Client: The target is a cysteine-rich secretory protein family protein from Chitinophagaceae, and the binder is a nanobody.

Target: MKVAFPVTFFLLFCMSSEAAFSMDHSNPGPGPTIGLNKTVIIVNDVRKKGCKCGDTYYYAAPPLIWNEQLEKAAFEHSNDMYRRNYFSHVSPEGFKAGDRIEKAGYHWMMYGENIGMGYKNEKEMVEGWLKSPGHCKNIMNKGYKEMAVAKVGSYWTQTFGAR

Starting design: QVQLVESGGGLVQAGGSLRLSCAASGSTSGIDIMGWYRQAPGKQRELVAAIRTSGITEYGDFVKGRFTISRGNAKNTVYLQMNSLSVEDTAVYYCAAKRFLNGLVGRAYWGQGTQVTVSS

Predicted structure:
Amino acid sequence: MKVAFPVTFFLLFCMSSEAAFSMDHSNPGPGPTIGLNKTVIIVNDVRKKGCKCGDTYYYAAPPLIWNEQLEKAAFEHSNDMYRRNYFSHVSPEGFKAGDRIEKAGYHWMMYGENIGMGYKNEKEMVEGWLKSPGHCKNIMNKGYKEMAVAKVGSYWTQTFGAR
Amino acid sequence: QVQLVESGGGLVQAGGSLRLSCAASGSTSGIDIMGWYRQAPGKQRELVAAIRTSGITEYGDFVKGRFTISRGNAKNTVYLQMNSLSVEDTAVYYCAAKRFLNGLVGRAYWGQGTQVTVSS
């Protein structure tokens, strides 16, 4: 399983990470506020400062808010990849991230997905994604309003959306 | 850029029927899903019906067989046949077209909505 996925190790390009904590607490749900999620804090710090993704510089983007429906979609994908031993945005049946997000009840205007394998923690995961231009573009897309992340086994899935 | 124009909304008595139409224009190649959503005042938007280019359909649980989504011959038009309407079906109905740009991202386009009002 893992030996086939050296996806992240030649990816290395964005180092700006001066922290500015998101001040938006307007989307409450049961459980913790968005300000307590480690990944949202890390991602929003990068978004606040801007980032070079490959050859293209992306200026500051508004902060993202954690979303439980996006979390459900992220979890289901990480779990499916773990359970069925594959690594892809597209399931063996042909379902894409947008299908999973819709099934979780998130009726997206736009979405994005990043996946990763083998990261030790949230910081390492975000740093790895920032080194990949495609993943970095997702993180810096100013059209997204919400995000989530879920890990099952060594598989990480990040979902983004706007409604 | 995709533009969606809904039509067919209006006032209908409970037990009646309406047929909604949605025409897509502009850069319509690559649309993967078209469908209908609705939003009543003070409620969240919810799926009514969707149809894939393959013909596979999906319906919201509240539909209970009363509505049927279909695609026009030109593939850029979808219809929603709504039968056995009740006052709970009163809402603004929005057409949506969704495109999966690749495995990483997708984009949806929304119409301005058409009002359906069911009177008792």

How does this design sit on the target?

Consultant: It has no reliable predicted pose, so I cannot assign it contacts. All structures and effects on binding here are computed, not measured. Numbering runs sequentially along each chain, without an antibody scheme. Each step alters the template, meaning the best binder so far.

Client: What happens with R52H + V105I, in CDR2 and CDR3?

Consultant: Predicted affinity decreases. Position 52 gives up reach and most of its positive charge while 105 grows slightly, but no dependable pose shows which matters.

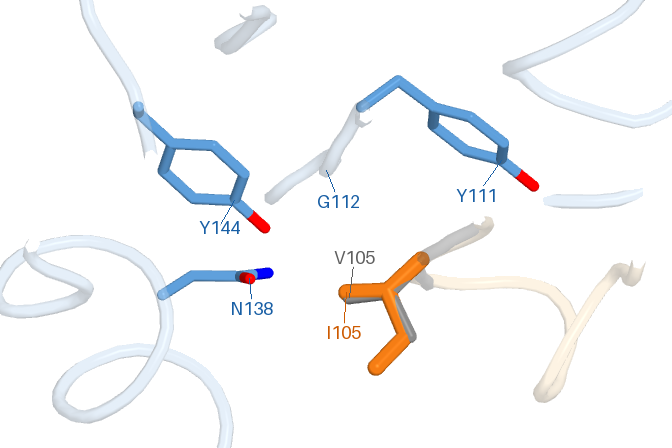
V105I near target Y111, G112, N138 and Y144, with the old side chain gray, the new one orange and target residues blue. The close-ups each come from a single predicted structure, whose polar contacts are dashed; the text follows the consensus of the predictions, so the two can differ.

Client: And G103Q + G106Y, both in CDR3?

Consultant: That is a predicted loss. Replacing two glycines may restrict the shapes the loop can adopt, though its placement remains unclear.

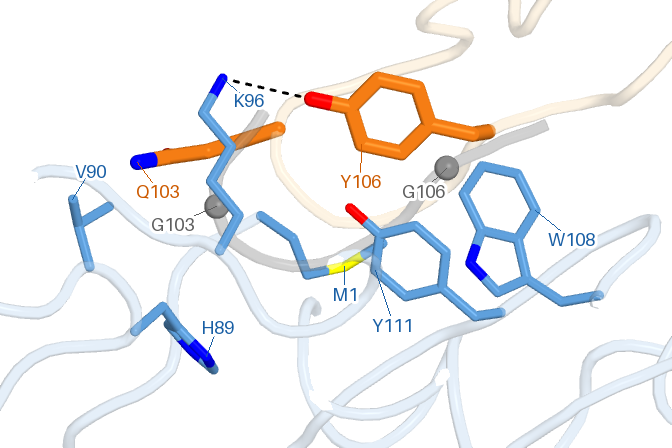
G103Q + G106Y with target H89, V90, K96, W108 and Y111.

Client: What about K98Y + A108L, toward either end of CDR3?

Consultant: It is expected to be a weaker binder. The pair removes a positive charge and adds bulk, with no trustworthy contacts to explain the result.

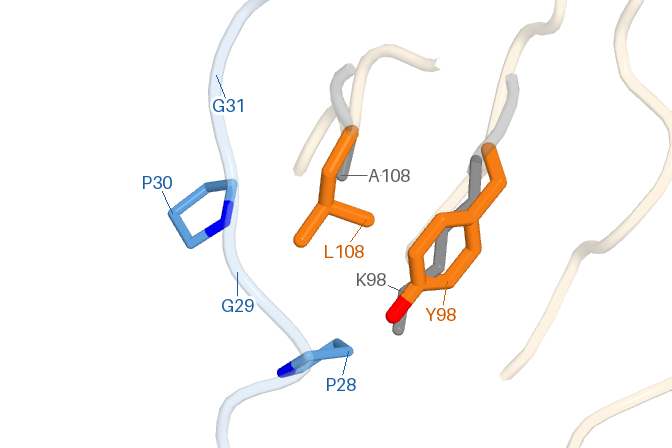
K98Y + A108L near target P28 to G31, with the old binder laid onto the new pose.

Client: How does G103N + V105Y fare?

Consultant: Predicted affinity falls. CDR3 acquires a neutral amide and an aromatic ring, and the binder's position stays uncertain.

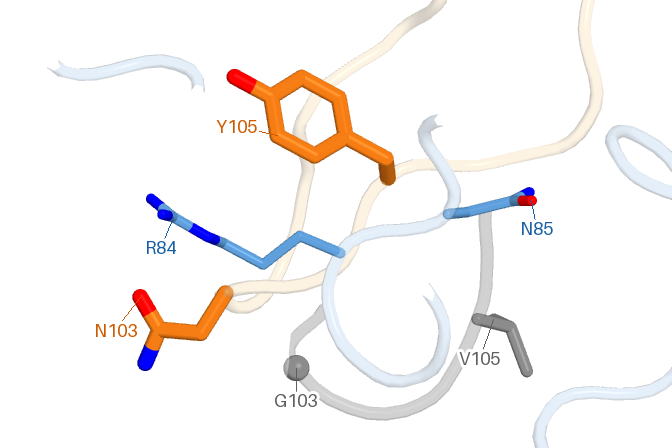
G103N + V105Y near target R84 and N85, with the old binder overlaid on the new pose.

Client: K98F + V105T makes one CDR3 site hydrophobic and another more polar. What follows?

Consultant: A predicted loss, again without a settled pose. The two substitutions' effects cannot be separated.

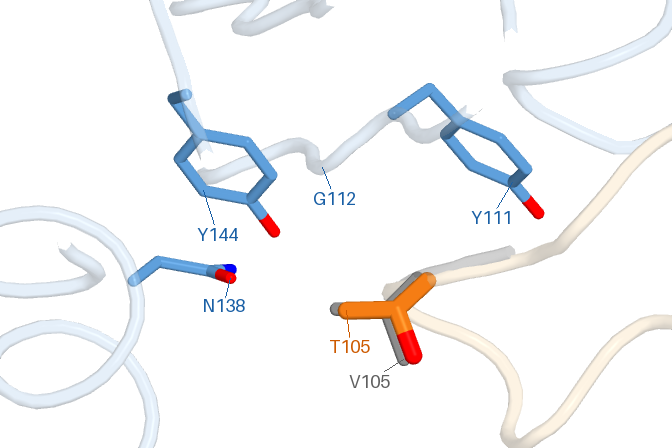
V105T with target Y111, G112, N138 and Y144.

Client: What does A108L do alone?

Consultant: Predicted affinity is essentially unchanged, so alanine stays. The pose is unresolved, but leucine seems tolerated, which points to K98Y as the likelier cost in their earlier pairing.

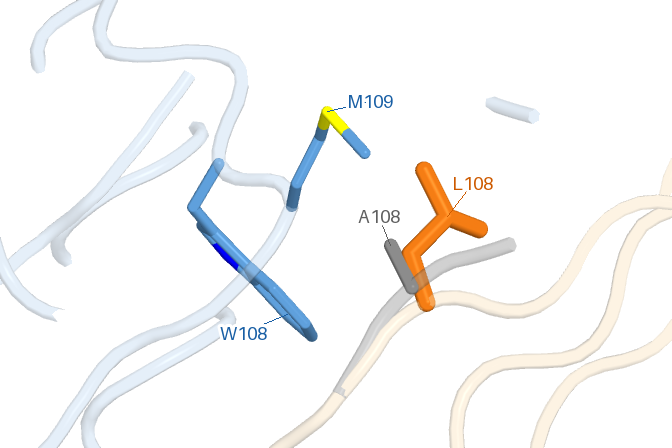
A108L beside target W108 and M109.

Client: And G106F?

Consultant: It is expected to bind more weakly. A large ring in place of glycine could crowd or stiffen CDR3, though no reliable contacts confirm that.

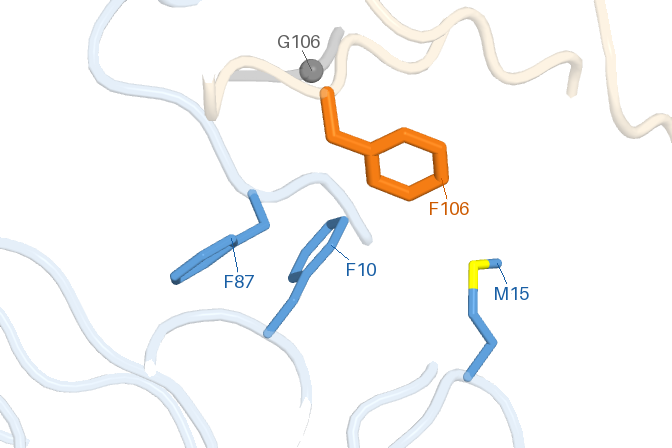
G106F near target F10, M15 and F87, with the old binder superimposed on the new pose.

Client: Suppose both ends of CDR3 become aromatic, with K98Y + A108W?

Consultant: Predicted affinity decreases, and the placement remains doubtful. Every pair replacing binder K98 has lost so far, suggesting that the lysine is useful.

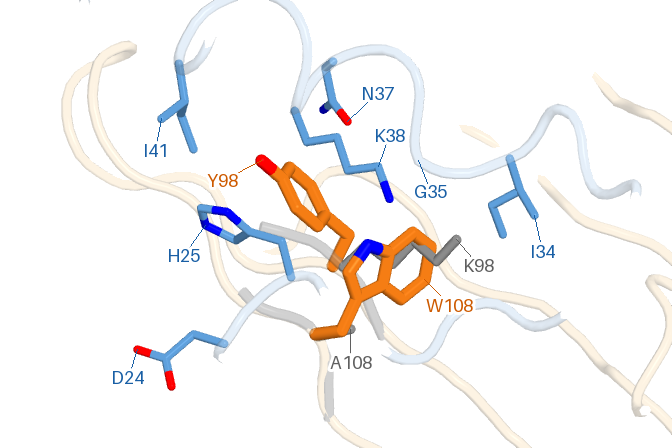
K98Y + A108W near target D24, H25, I34 and K38, with the old binder laid onto the new pose.

Client: What about two tyrosines mid-loop, L104Y + G106Y?

Consultant: This step brings a predicted loss. It fits a dislike of bulk at binder position 106, although there is no firm pose and L104Y may contribute.

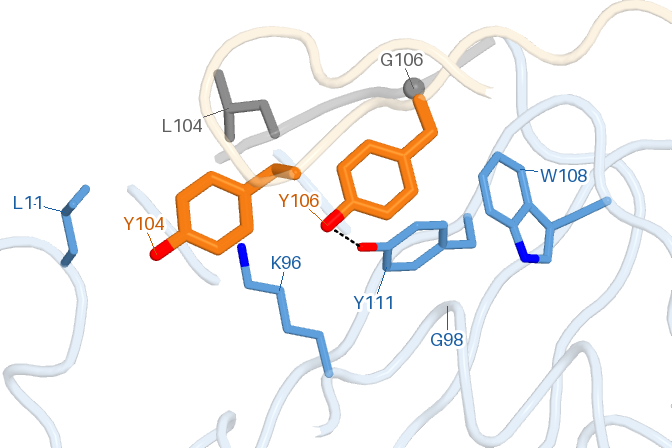
L104Y + G106Y near target K96, G98, W108 and Y111, with the old binder overlaid on the new pose.

Client: Back in CDR2, how does R52T compare?

Consultant: It is expected to be a weaker binder. Contacts remain unknown, but this single substitution suggests that arginine's length or charge matters.

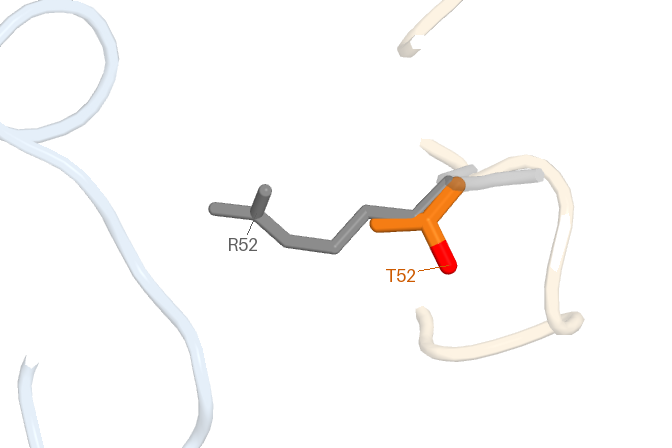
R52T, with the old binder laid onto the new pose and no target residue close enough to draw.

Client: And R52Q?

Consultant: Predicted affinity drops here too, with no clear pose. Glutamine is longer than threonine but also neutral, so the missing charge is a plausible cause.

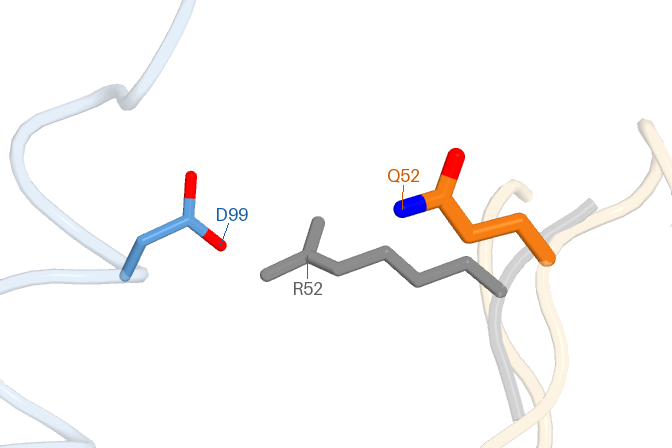
R52Q with target D99.

Client: What comes of F100N + G106R in CDR3?

Consultant: A predicted loss, so the starting design remains the template. Removing the ring or replacing the glycine could be responsible; the geometry is too uncertain to say.

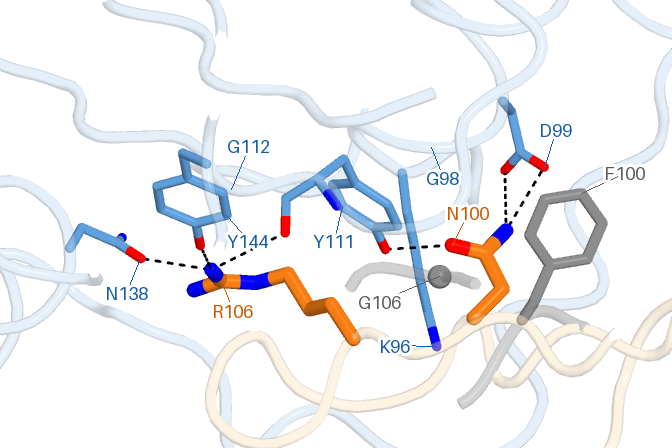
F100N + G106R with target K96, G98, D99, Y111 and N138.

Client: G103D puts an acid in CDR3, at a glycine with no assignable contacts. What is the result?

Consultant: A large predicted gain, and this becomes the template. The binder now has a well-defined pose, with its D103 resting against target loop residues H89 and V90. The short carboxylate may suit that histidine-bearing patch or help shape CDR3. Glutamine and asparagine here accompanied losses, but each came with another substitution, so they do not prove that charge is decisive.

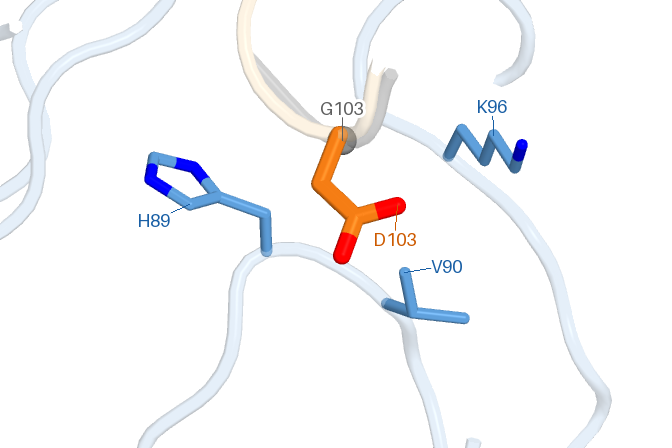
G103D with target H89, V90 and K96.

Client: In this template, binder K98 forms a salt bridge with target E102 and lies against target W108. What does K98F do?

Consultant: Predicted affinity decreases sharply, and the pose becomes unreliable again. Phenylalanine cannot pair with the glutamate on the target's helix, so an anchoring interaction is probably lost. K98 stays.

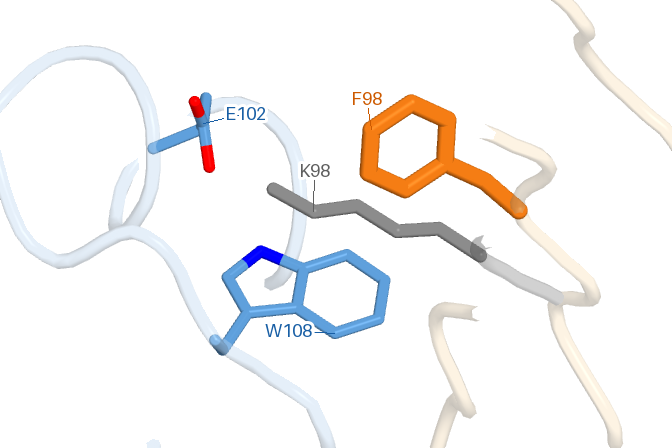
K98F with target E102 and W108.

Client: Binder L104 touches target H89 and shares a backbone-to-backbone hydrogen bond with target E113, on a strand. How about L104T?

Consultant: It is expected to be a stronger binder and becomes the template. Threonine keeps both interactions, so the contacts do not explain the gain. Perhaps a smaller, polar side chain suits these polar neighbors better.

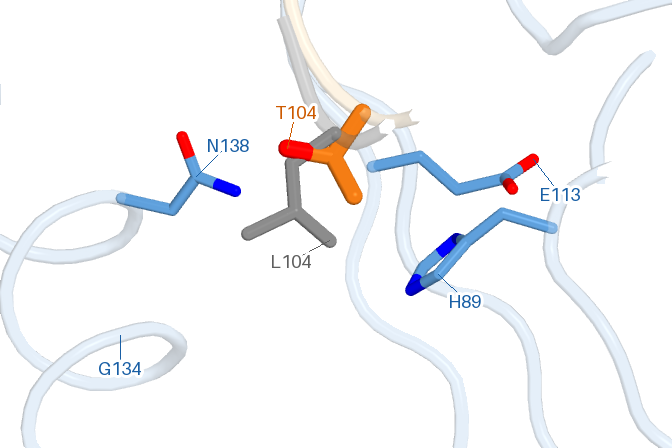
L104T with target H89, E113, G134 and N138.

Client: R99F + T104D changes that threonine along with CDR3's R99, which only grazes target W108. What happens?

Consultant: Predicted affinity increases, and both substitutions are carried forward. Binder F99 still only brushes target W108. Binder D104 keeps the contacts with target H89 and E113 and adds a hydrogen bond to target N138, while binder V105 gains a backbone hydrogen bond to target Y111. Aspartate is a good hydrogen-bond acceptor, which may help here, but this step isolates neither substitution.

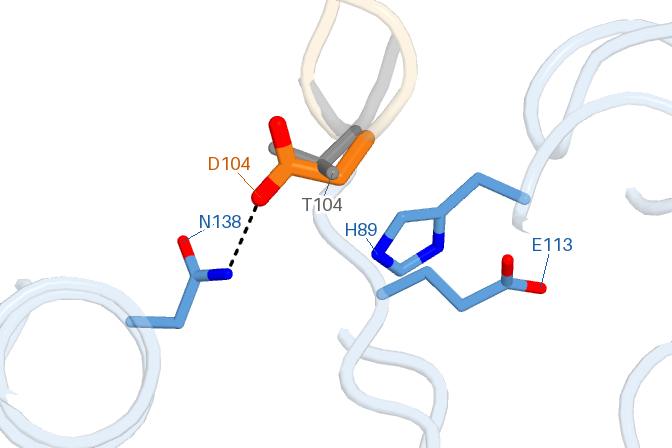
T104D with target H89, E113 and N138.

Client: Binder R52 makes a salt bridge with target D99, in a helix. What about R52N?

Consultant: A large predicted loss, so arginine stays. Asparagine holds no consistent contact with the target, probably because it lacks the reach and charge to pair with that aspartate. This agrees with the earlier losses involving threonine, glutamine and histidine.

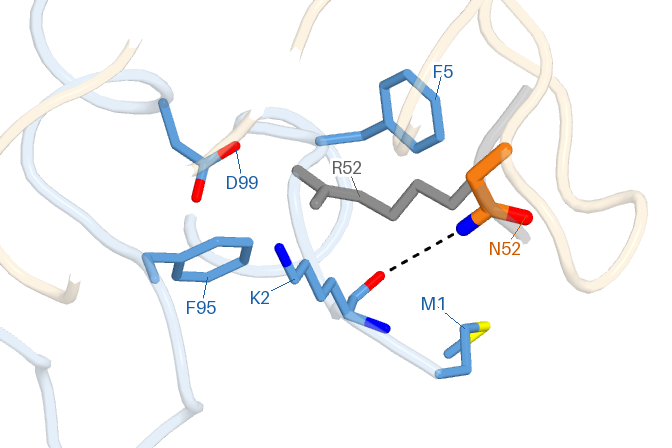
R52N with target residues including F95 and D99.

Client: Binder F100 nestles among target K96, G98, W108 and Y111. How does F100W fare?

Consultant: It is expected to be a much weaker binder and is not kept. Tryptophan still touches target K96 and Y111, hydrogen-bonds to the latter and reaches target D99, but leaves target G98 and W108. Elsewhere, binder D104 gains packing against target E113, while hydrogen bonds vanish between binder V105 and target Y111 and between binder W110 and the backbone of target W108. The larger ring likely fits poorly and shifts its neighbors.

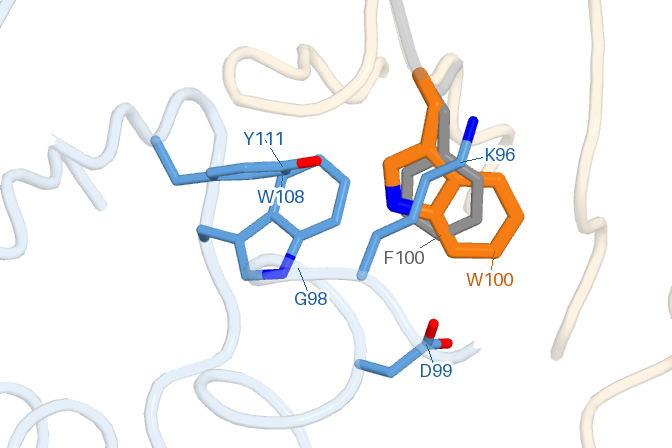
F100W with target K96, G98, D99, W108 and Y111.

Client: Which design ranks highest overall?

Consultant: The one carrying R99F + G103D + L104D relative to the start. It is expected to be a far stronger binder, and its interface is modelled with confidence.

Best design: QVQLVESGGGLVQAGGSLRLSCAASGSTSGIDIMGWYRQAPGKQRELVAAIRTSGITEYGDFVKGRFTISRGNAKNTVYLQMNSLSVEDTAVYYCAAKFFLNDDVGRAYWGQGTQVTVSS

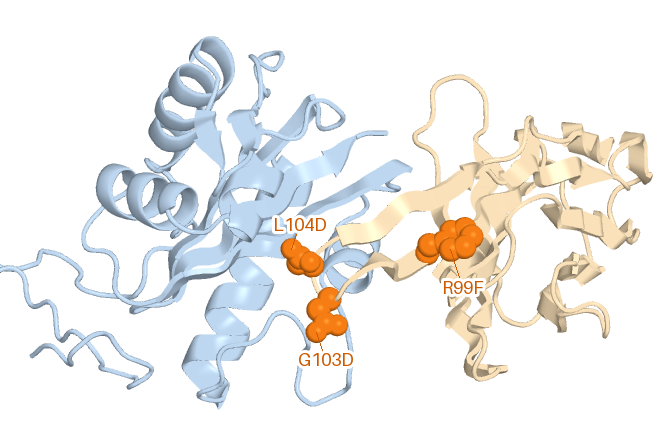
The whole final complex, target pale blue and binder pale orange, with side chains that differ from the start as orange spheres.

Client: So what does this target want from a binder?

Consultant: The predictions favor a CDR3 that runs along the target's strand, pairing backbones between binder D104, G106 and A108 and target E113, Y111 and M109, respectively. The framework contributes too: binder Y37 hydrogen-bonds to target E102, and binder Y37, R45 and W110 all lean on target H107.

They favor long, positive side chains at binder 52 and 98, facing target D99 and E102, and phenylalanine at binder 100, against target W108 and Y111. Short acids suit binder 103 and 104: in the best design, D103 touches target V90 and forms a salt bridge with target K96, while D104 meets target H89 and N138.

The predictions argue against neutralizing binder R52 or K98, enlarging F100 to tryptophan, or putting a bulky side chain in place of G106.